Scientist: The target is a TIGR03618 family F420-dependent PPOX class oxidoreductase from Actinomycetota, possibly a single domain of it: MTATFNERVRKVLDAPNLALVATVDSSGAPCVQPTWFDTDGDTLRINTQEGRAWPERVRRDARVSICVVNATETTEYVEVRGRVIEETREGGLEHIDTLSRKYLGIDYPHHYEGEERTVFRIKPDKVIYVNLLEAIPGVPPVSER

The starting design is a 73-residue minibinder: GEEEEEMIRRLRFNLAIMQQIFAARKAAYAAANGGDDDDDDDDEEEAELLLEMEEMIEIYRARLEVLEEAEKQ

Predicted structure:
Amino acid sequence: MTATFNERVRKVLDAPNLALVATVDSSGAPCVQPTWFDTDGDTLRINTQEGRAWPERVRRDARVSICVVNATETTEYVEVRGRVIEETREGGLEHIDTLSRKYLGIDYPHHYEGEERTVFRIKPDKVIYVNLLEAIPGVPPVSER
Amino acid sequence: GEEEEEMIRRLRFNLAIMQQIFAARKAAYAAANGGDDDDDDDDEEEAELLLEMEEMIEIYRARLEVLEEAEKQ
């Protein structure tokens, strides 16, 4: 079952906040790096060049965790726990332009001849929303809001 | 306007994060490879990540330069 994004979660995910993406290496250790992402319905998408190391990690172990901190209010963040469910080269060049417009306001500026890009689609299993300034005393924040 | 100013703030914030992570990782990589040790697969992955981060930092710097120059005019 895919977890859904409520309005407060979508506001954090749709703004140009970097994703800190955790993947699992061949030894089972966590690896974390910043990346661009977007949403597509109730899924997330990440774009990569072929031949990079981190795509091989997710092909080996599809589990990912994504932390997105609101850059304009750093006490607010979203964690998405999920797995890569699809990868495709179809539309990869268009997708990096979509990401570039989200984060930079322009099409991706470093296209080159022969470039190949892969889009990974991530299905959320669990969505956790946190705002440390709005915690209810004695009650943990609930992920649905 | 206000939307351009917010984009500049977000770009500066994201650039600062990437620059700090890049500098720390680059220093750690240089320290590990300054000895006479054999290379392995982890060293190659880190070198590749550093190149990728450097490219993204250059993209952000170039974009900020354009936006900040336009804001002055």

Where does it sit?

Colleague: Its helices 1 and 2 cover a mixed surface. The target offers nonpolar side chains at P16, L18, W36 and L104, loops around A71 and H110, and positive charges at R52 and R57. All structures here are computed, and every verdict on binding comes from calculation rather than measurement.

Scientist: In the first round, would M7->F/L51->D be a step backward for this binder?

Colleague: No, a predicted step forward, and it becomes the current lead. In helix 1, M7 lies against the target's L104 and G105, whereas F7 spans P16, Y103 and L104. The binder's R10 also gains a hydrogen bond to N70, while its I59 loses L104. Position 51, in helix 2, makes no lasting contact either way. The ring plausibly fills a nonpolar patch better, but the two mutations arrive together, so neither can claim the credit.

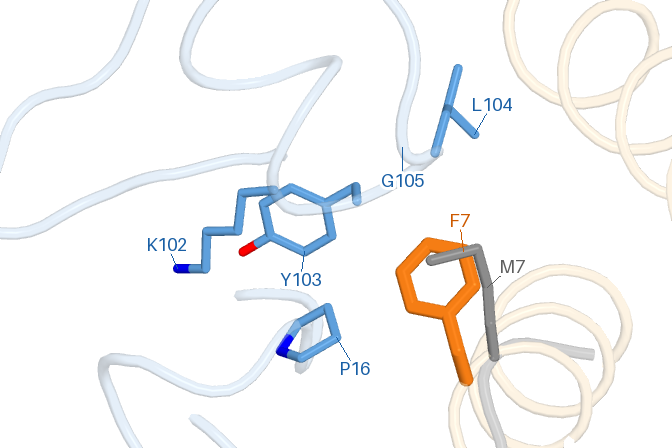
M7->F beside the target's P16, Y103, L104 and G105, with the old side chain gray, the new one orange and target residues blue. The close-ups each come from a single predicted structure, whose polar contacts are dashed; the text goes by what most predictions agree on, which may be fewer bonds.

Scientist: Is the E52->L/E55->R version, altered in helix 2, a better binder than the current lead?

Colleague: No, it is predicted to be poorer. L52 still touches the target's R52 but cannot form the salt bridge E52 makes. E55 hydrogen-bonds to the target's H110, while R55 finds no stable partner. Either lost polar interaction could be responsible.

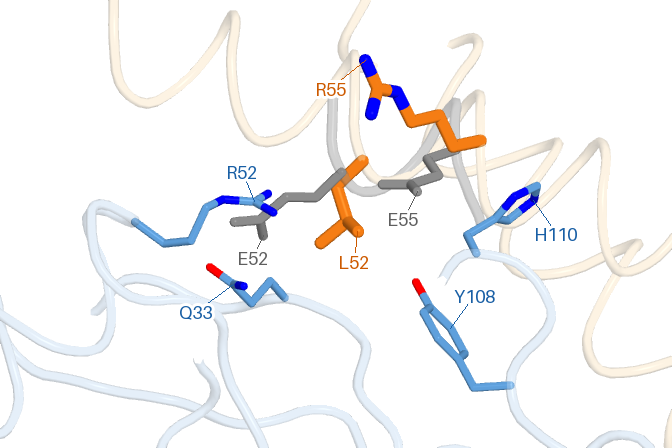
E52->L/E55->R near the target's Q33, R52, Y108 and H110.

Scientist: Relative to the current lead, would L49->D raise or lower binding?

Colleague: Neither; predicted binding holds level, so the lead stays. This helix 2 residue trades packing on the target's Q33 for a salt bridge with R57, and the binder's M18 and I21 pick up P34. However, the binder's E48 loses its packing on the target's R52, and E52 its salt bridge there. The gains and losses may cancel.

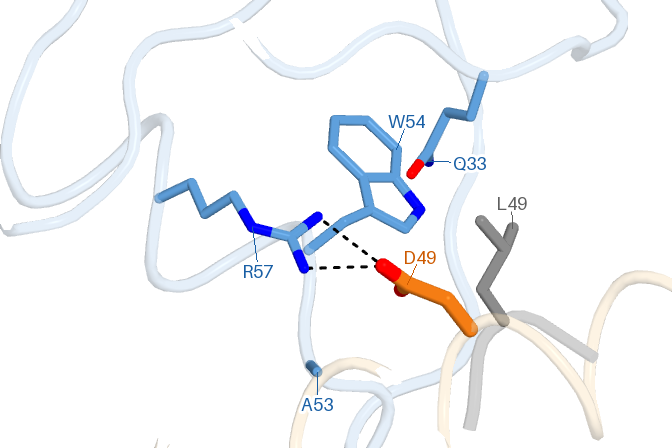
L49->D with the target's Q33, A53, W54 and R57.

Scientist: Is F7->A/R10->D, in helix 1, a gain or a loss?

Colleague: A loss, by prediction. Alanine is too short to keep F7's hold on the target's P16, Y103 and L104. D10 retains P16 but gives up R10's packing on A71 and T72 and its hydrogen bonds to N17 and N70. New contacts farther along the helix, with the target's L18 and P34, apparently cannot compensate.

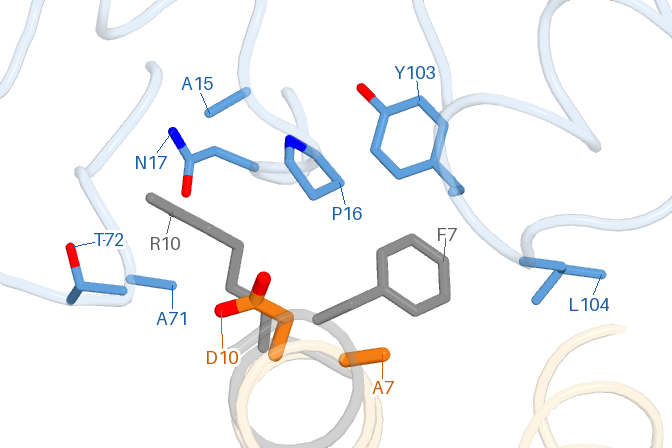
F7->A/R10->D among the target's P16, N17, A71, T72, Y103 and L104.

Scientist: If E45->S/Y60->W were built, would it beat the current lead?

Colleague: Probably not; it is expected to fall short. Both positions are in helix 2. S45 makes a hydrogen bond to the target's R57 in place of a salt bridge and no longer touches A53. W60 keeps the packing on the target's W36 and L104 and adds L18, but lacks the tyrosine's hydrogen bond to W36. That bond may matter more than extra bulk, though the effects cannot be separated.

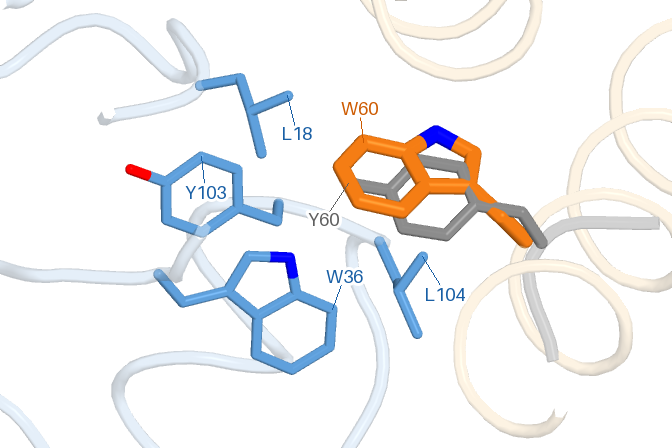
Y60->W against the target's L18, W36, Y103 and L104.

Scientist: Should R10->L bind worse than the current lead?

Colleague: No, the prediction is about the same, and it is not adopted. Leucine keeps the target's P16 and T72 but drops A71 and the hydrogen bonds to N17 and N70. The binder's I59 regains L104, while its F13 loses T74. Those hydrogen bonds look dispensable, perhaps because polar groups can bond to water instead.

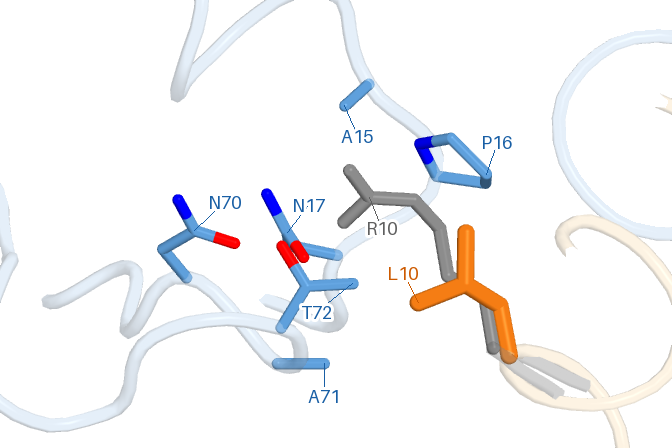
R10->L near the target's P16, N17, N70, A71 and T72.

Scientist: Would F13->M set the binder back?

Colleague: No, in the model it stands still, so F13 remains. On helix 1, the ring rests on the target's A71 and T74, while methionine reaches only A71. The binder's R9 picks up T72 and its I59 picks up L104, which may offset the loss.

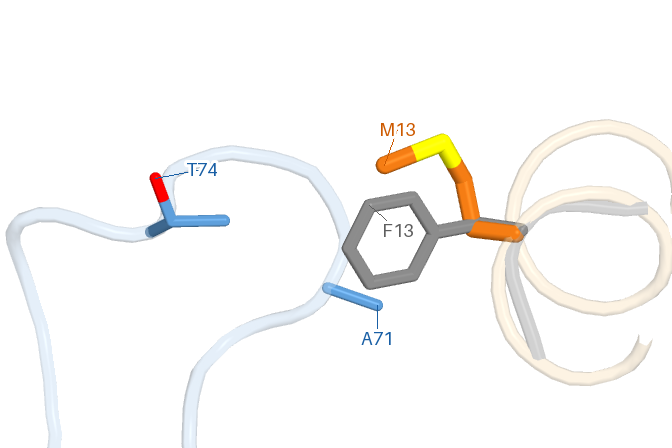
F13->M beside the target's A71 and T74.

Scientist: Does F7->N make a better binder than the current lead?

Colleague: No, a poorer one, as computed. Asparagine holds none of the ring's contacts with the target's P16, Y103 and L104, and the binder's R10 loses its bond to N70. This mutation comes alone, so it shows that position 7 matters. A small polar side chain presumably leaves that nonpolar patch uncovered.

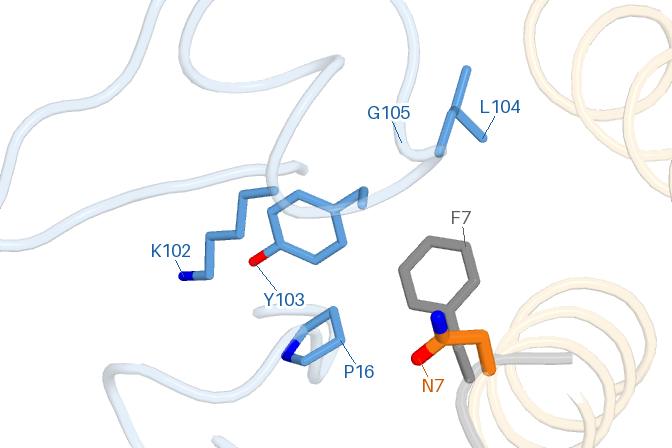
F7->N facing the target's P16, Y103, L104 and G105.

Scientist: Would E48->K/I59->V, in helix 2, be expected to raise or lower binding?

Colleague: Lower it, most likely. E48 packs against the target's R52 and A53 and hydrogen-bonds to the A53 backbone. K48 only grazes G51 and R52, and brings positive charge toward an arginine. V59 keeps the target's P109 and H110 and exchanges Y108 for L104, while the binder's E55 gains a hydrogen bond to Y108. The charge reversal is a reasonable suspect, but valine could contribute.

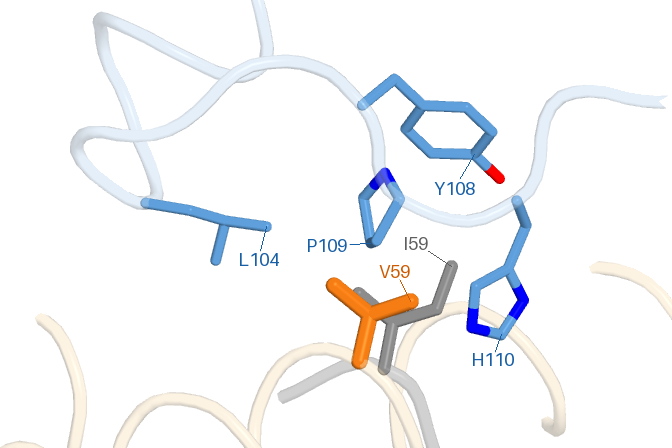
I59->V with the target's L104, Y108, P109 and H110.

Scientist: Does R10->Y count as a gain or a loss?

Colleague: A predicted gain, and it is the current lead from here. Tyrosine gives up the hydrogen bonds to the target's N17 and N70, but keeps P16, A71 and T72 and adds A15. The binder's I59 also regains L104. Since leucine only matches arginine here, the benefit probably comes from a broad ring lying across both loops, rather than from nonpolar character alone.

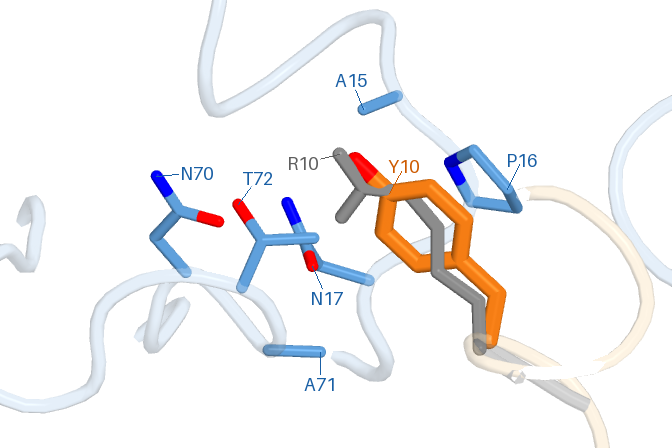
R10->Y among the target's A15, P16, N17, N70, A71 and T72.

Scientist: Assuming M53->I were made, would it outdo the current lead?

Colleague: Probably not; they come out even in the prediction, and M53 stays. Either side chain packs from helix 2 onto the target's P34, which seems to accept a flexible or a branched nonpolar partner.

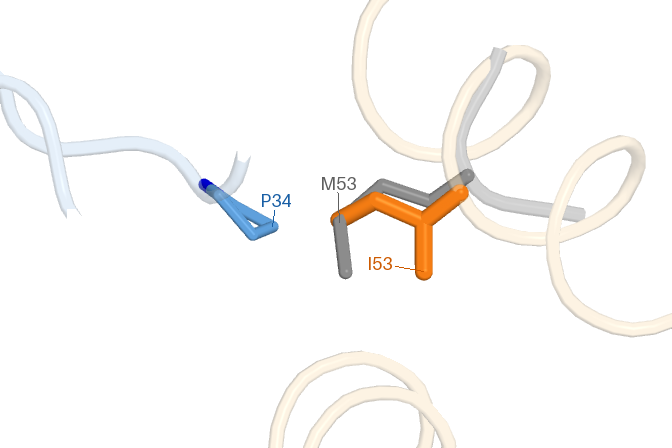
M53->I beside the target's P34.

Scientist: Should E45->D bind less well than the current lead?

Colleague: No, about equally by calculation, so nothing is carried forward. The shorter acid keeps both the packing on the target's A53 and the salt bridge with R57. The binder's D42 comes near the target's D25, a pairing of like charges, with no evident net cost.

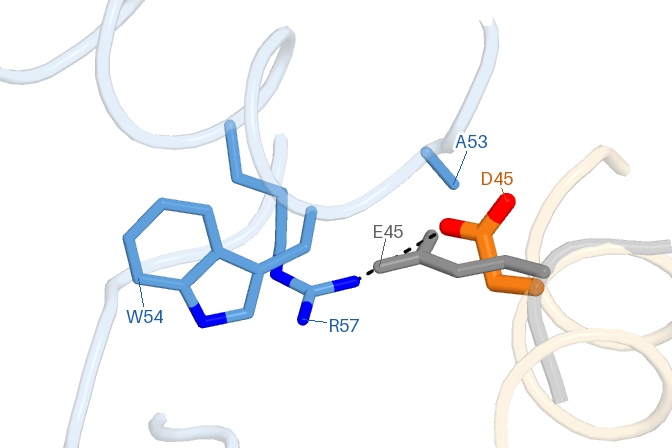
E45->D near the target's A53, W54 and R57.

Scientist: Would the combination E45->D/M53->I be a step backward?

Colleague: No, more like a predicted standstill, leaving the lead in place. I53 still meets the target's P34, and D45 still meets A53, though this time without the R57 salt bridge. That bridge therefore appears not to be essential.

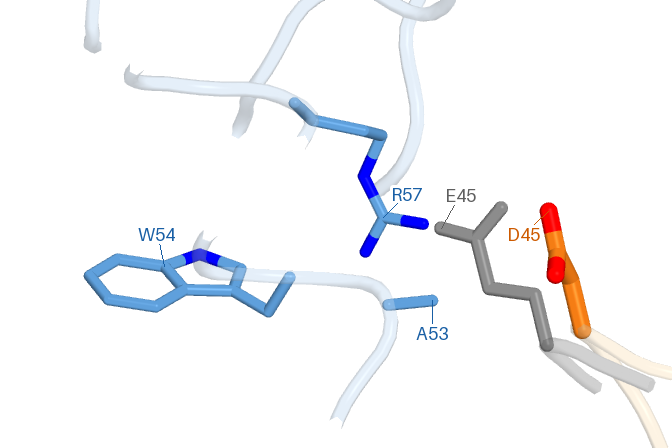
E45->D with the target's A53, W54 and R57.

Scientist: Is E48->K/E55->L an improvement on the current lead?

Colleague: No, its predicted binding is weaker. K48 leaves the target's R52 and A53 for G51, hydrogen-bonding to that backbone instead. L55 touches the target's H110 but cannot hydrogen-bond to it, and the binder's Y10 adds a contact with N17. Every variant replacing E48 or E55 so far fares worse, which suggests these acids are useful, but each carries a second mutation.

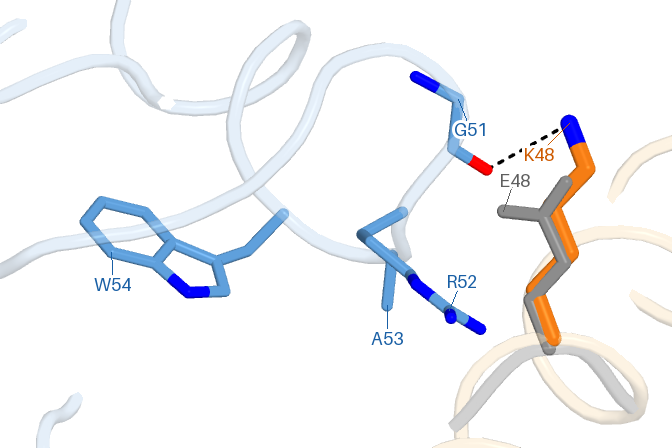
E48->K beside the target's G51, R52, A53 and W54.

Scientist: Which way would L49->A move binding?

Colleague: Neither way, according to the model, and L49 is kept. Alanine loses the contact with the target's Q33 and makes no other. With aspartate tolerated too, the leucine's packing seems to add little.

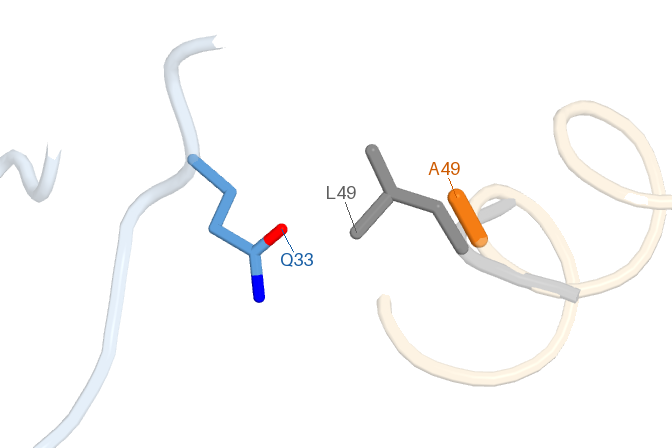
L49->A near the target's Q33.

Scientist: Is R25->G/L49->A a gain or a loss?

Colleague: Seemingly a wash in the prediction, so the lead holds. Besides the Q33 contact, this removes a hydrogen bond from the binder's R25, in helix 1, to the backbone of the target's V32. Glycine also tends to destabilize helices. The contacts do not explain why no penalty appears.

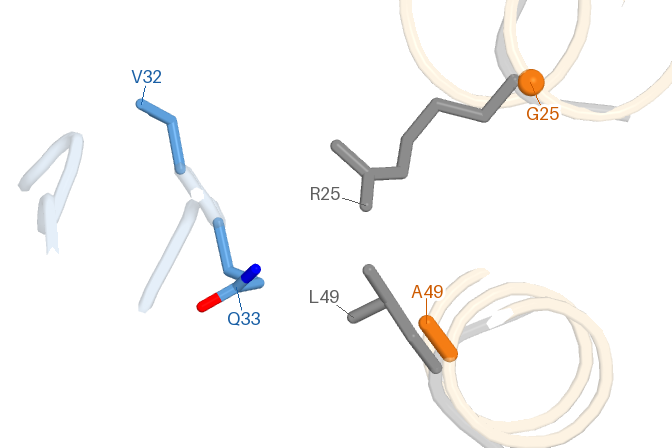
R25->G/L49->A with the target's V32 and Q33.

Scientist: If built, would E45->Y beat the current lead?

Colleague: Probably not; a tie is predicted, and E45 stays. Tyrosine loses the salt bridge but packs on the target's A53, W54 and R57 and hydrogen-bonds to Q33. The binder's D42 takes over the bridge to R57 while approaching the like-charged D25. These exchanges may balance out.

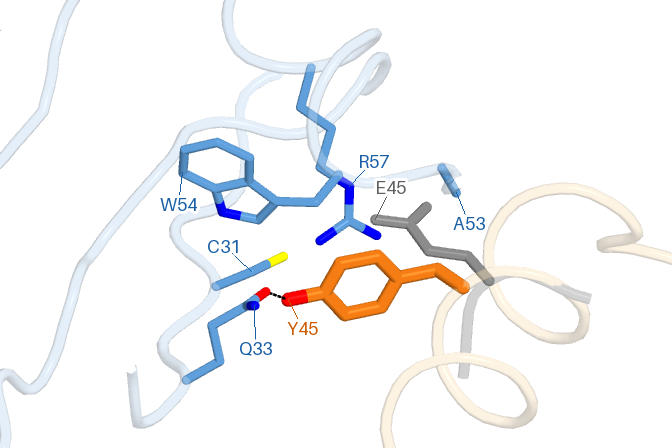
E45->Y among the target's Q33, A53, W54 and R57.

Scientist: Which design comes out best overall?

Colleague: The one carrying M7->F/R10->Y/L51->D: GEEEEEFIRYLRFNLAIMQQIFAARKAAYAAANGGDDDDDDDDEEEAELLDEMEEMIEIYRARLEVLEEAEKQ

It is predicted to bind far better than the starting design, and its interface is modelled with confidence.

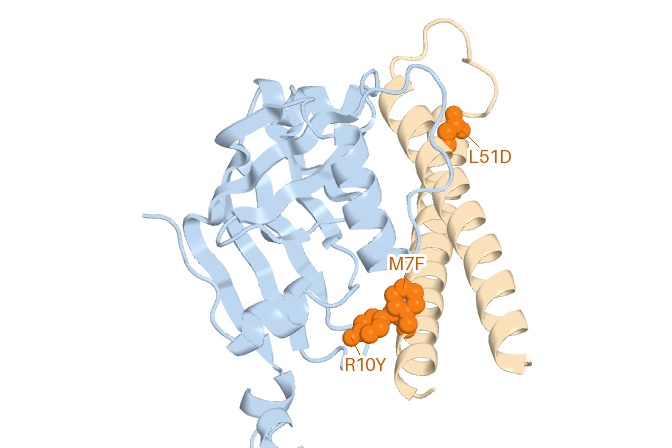
The final complex, with the target pale blue, the binder pale orange and the side chains that differ from the start as orange spheres.

Scientist: So what does this target want from a binder?

Colleague: The predictions favor aromatic rings on helix 1: phenylalanine at position 7 against the target's P16, Y103 and L104, and tyrosine at position 10 across A15, P16, A71 and T72. On helix 2, they favor keeping E48 by the target's R52 and A53, E55 by H110, I59 along Y108 to H110, and Y60 on W36, although all of that evidence comes from paired mutations. The binder's L11, N14, M18, M56 and R63 also contact the target, but are never varied.

Positions 13, 25, 45, 49 and 53 tolerate some substitutions without any predicted gain, so an added salt bridge or extra packing there need not help. The predictions argue most directly against a small polar residue at position 7. More tentatively, they discourage aspartate at 10, lysine at 48, and losing the hydrogen bonds made by E55 and Y60.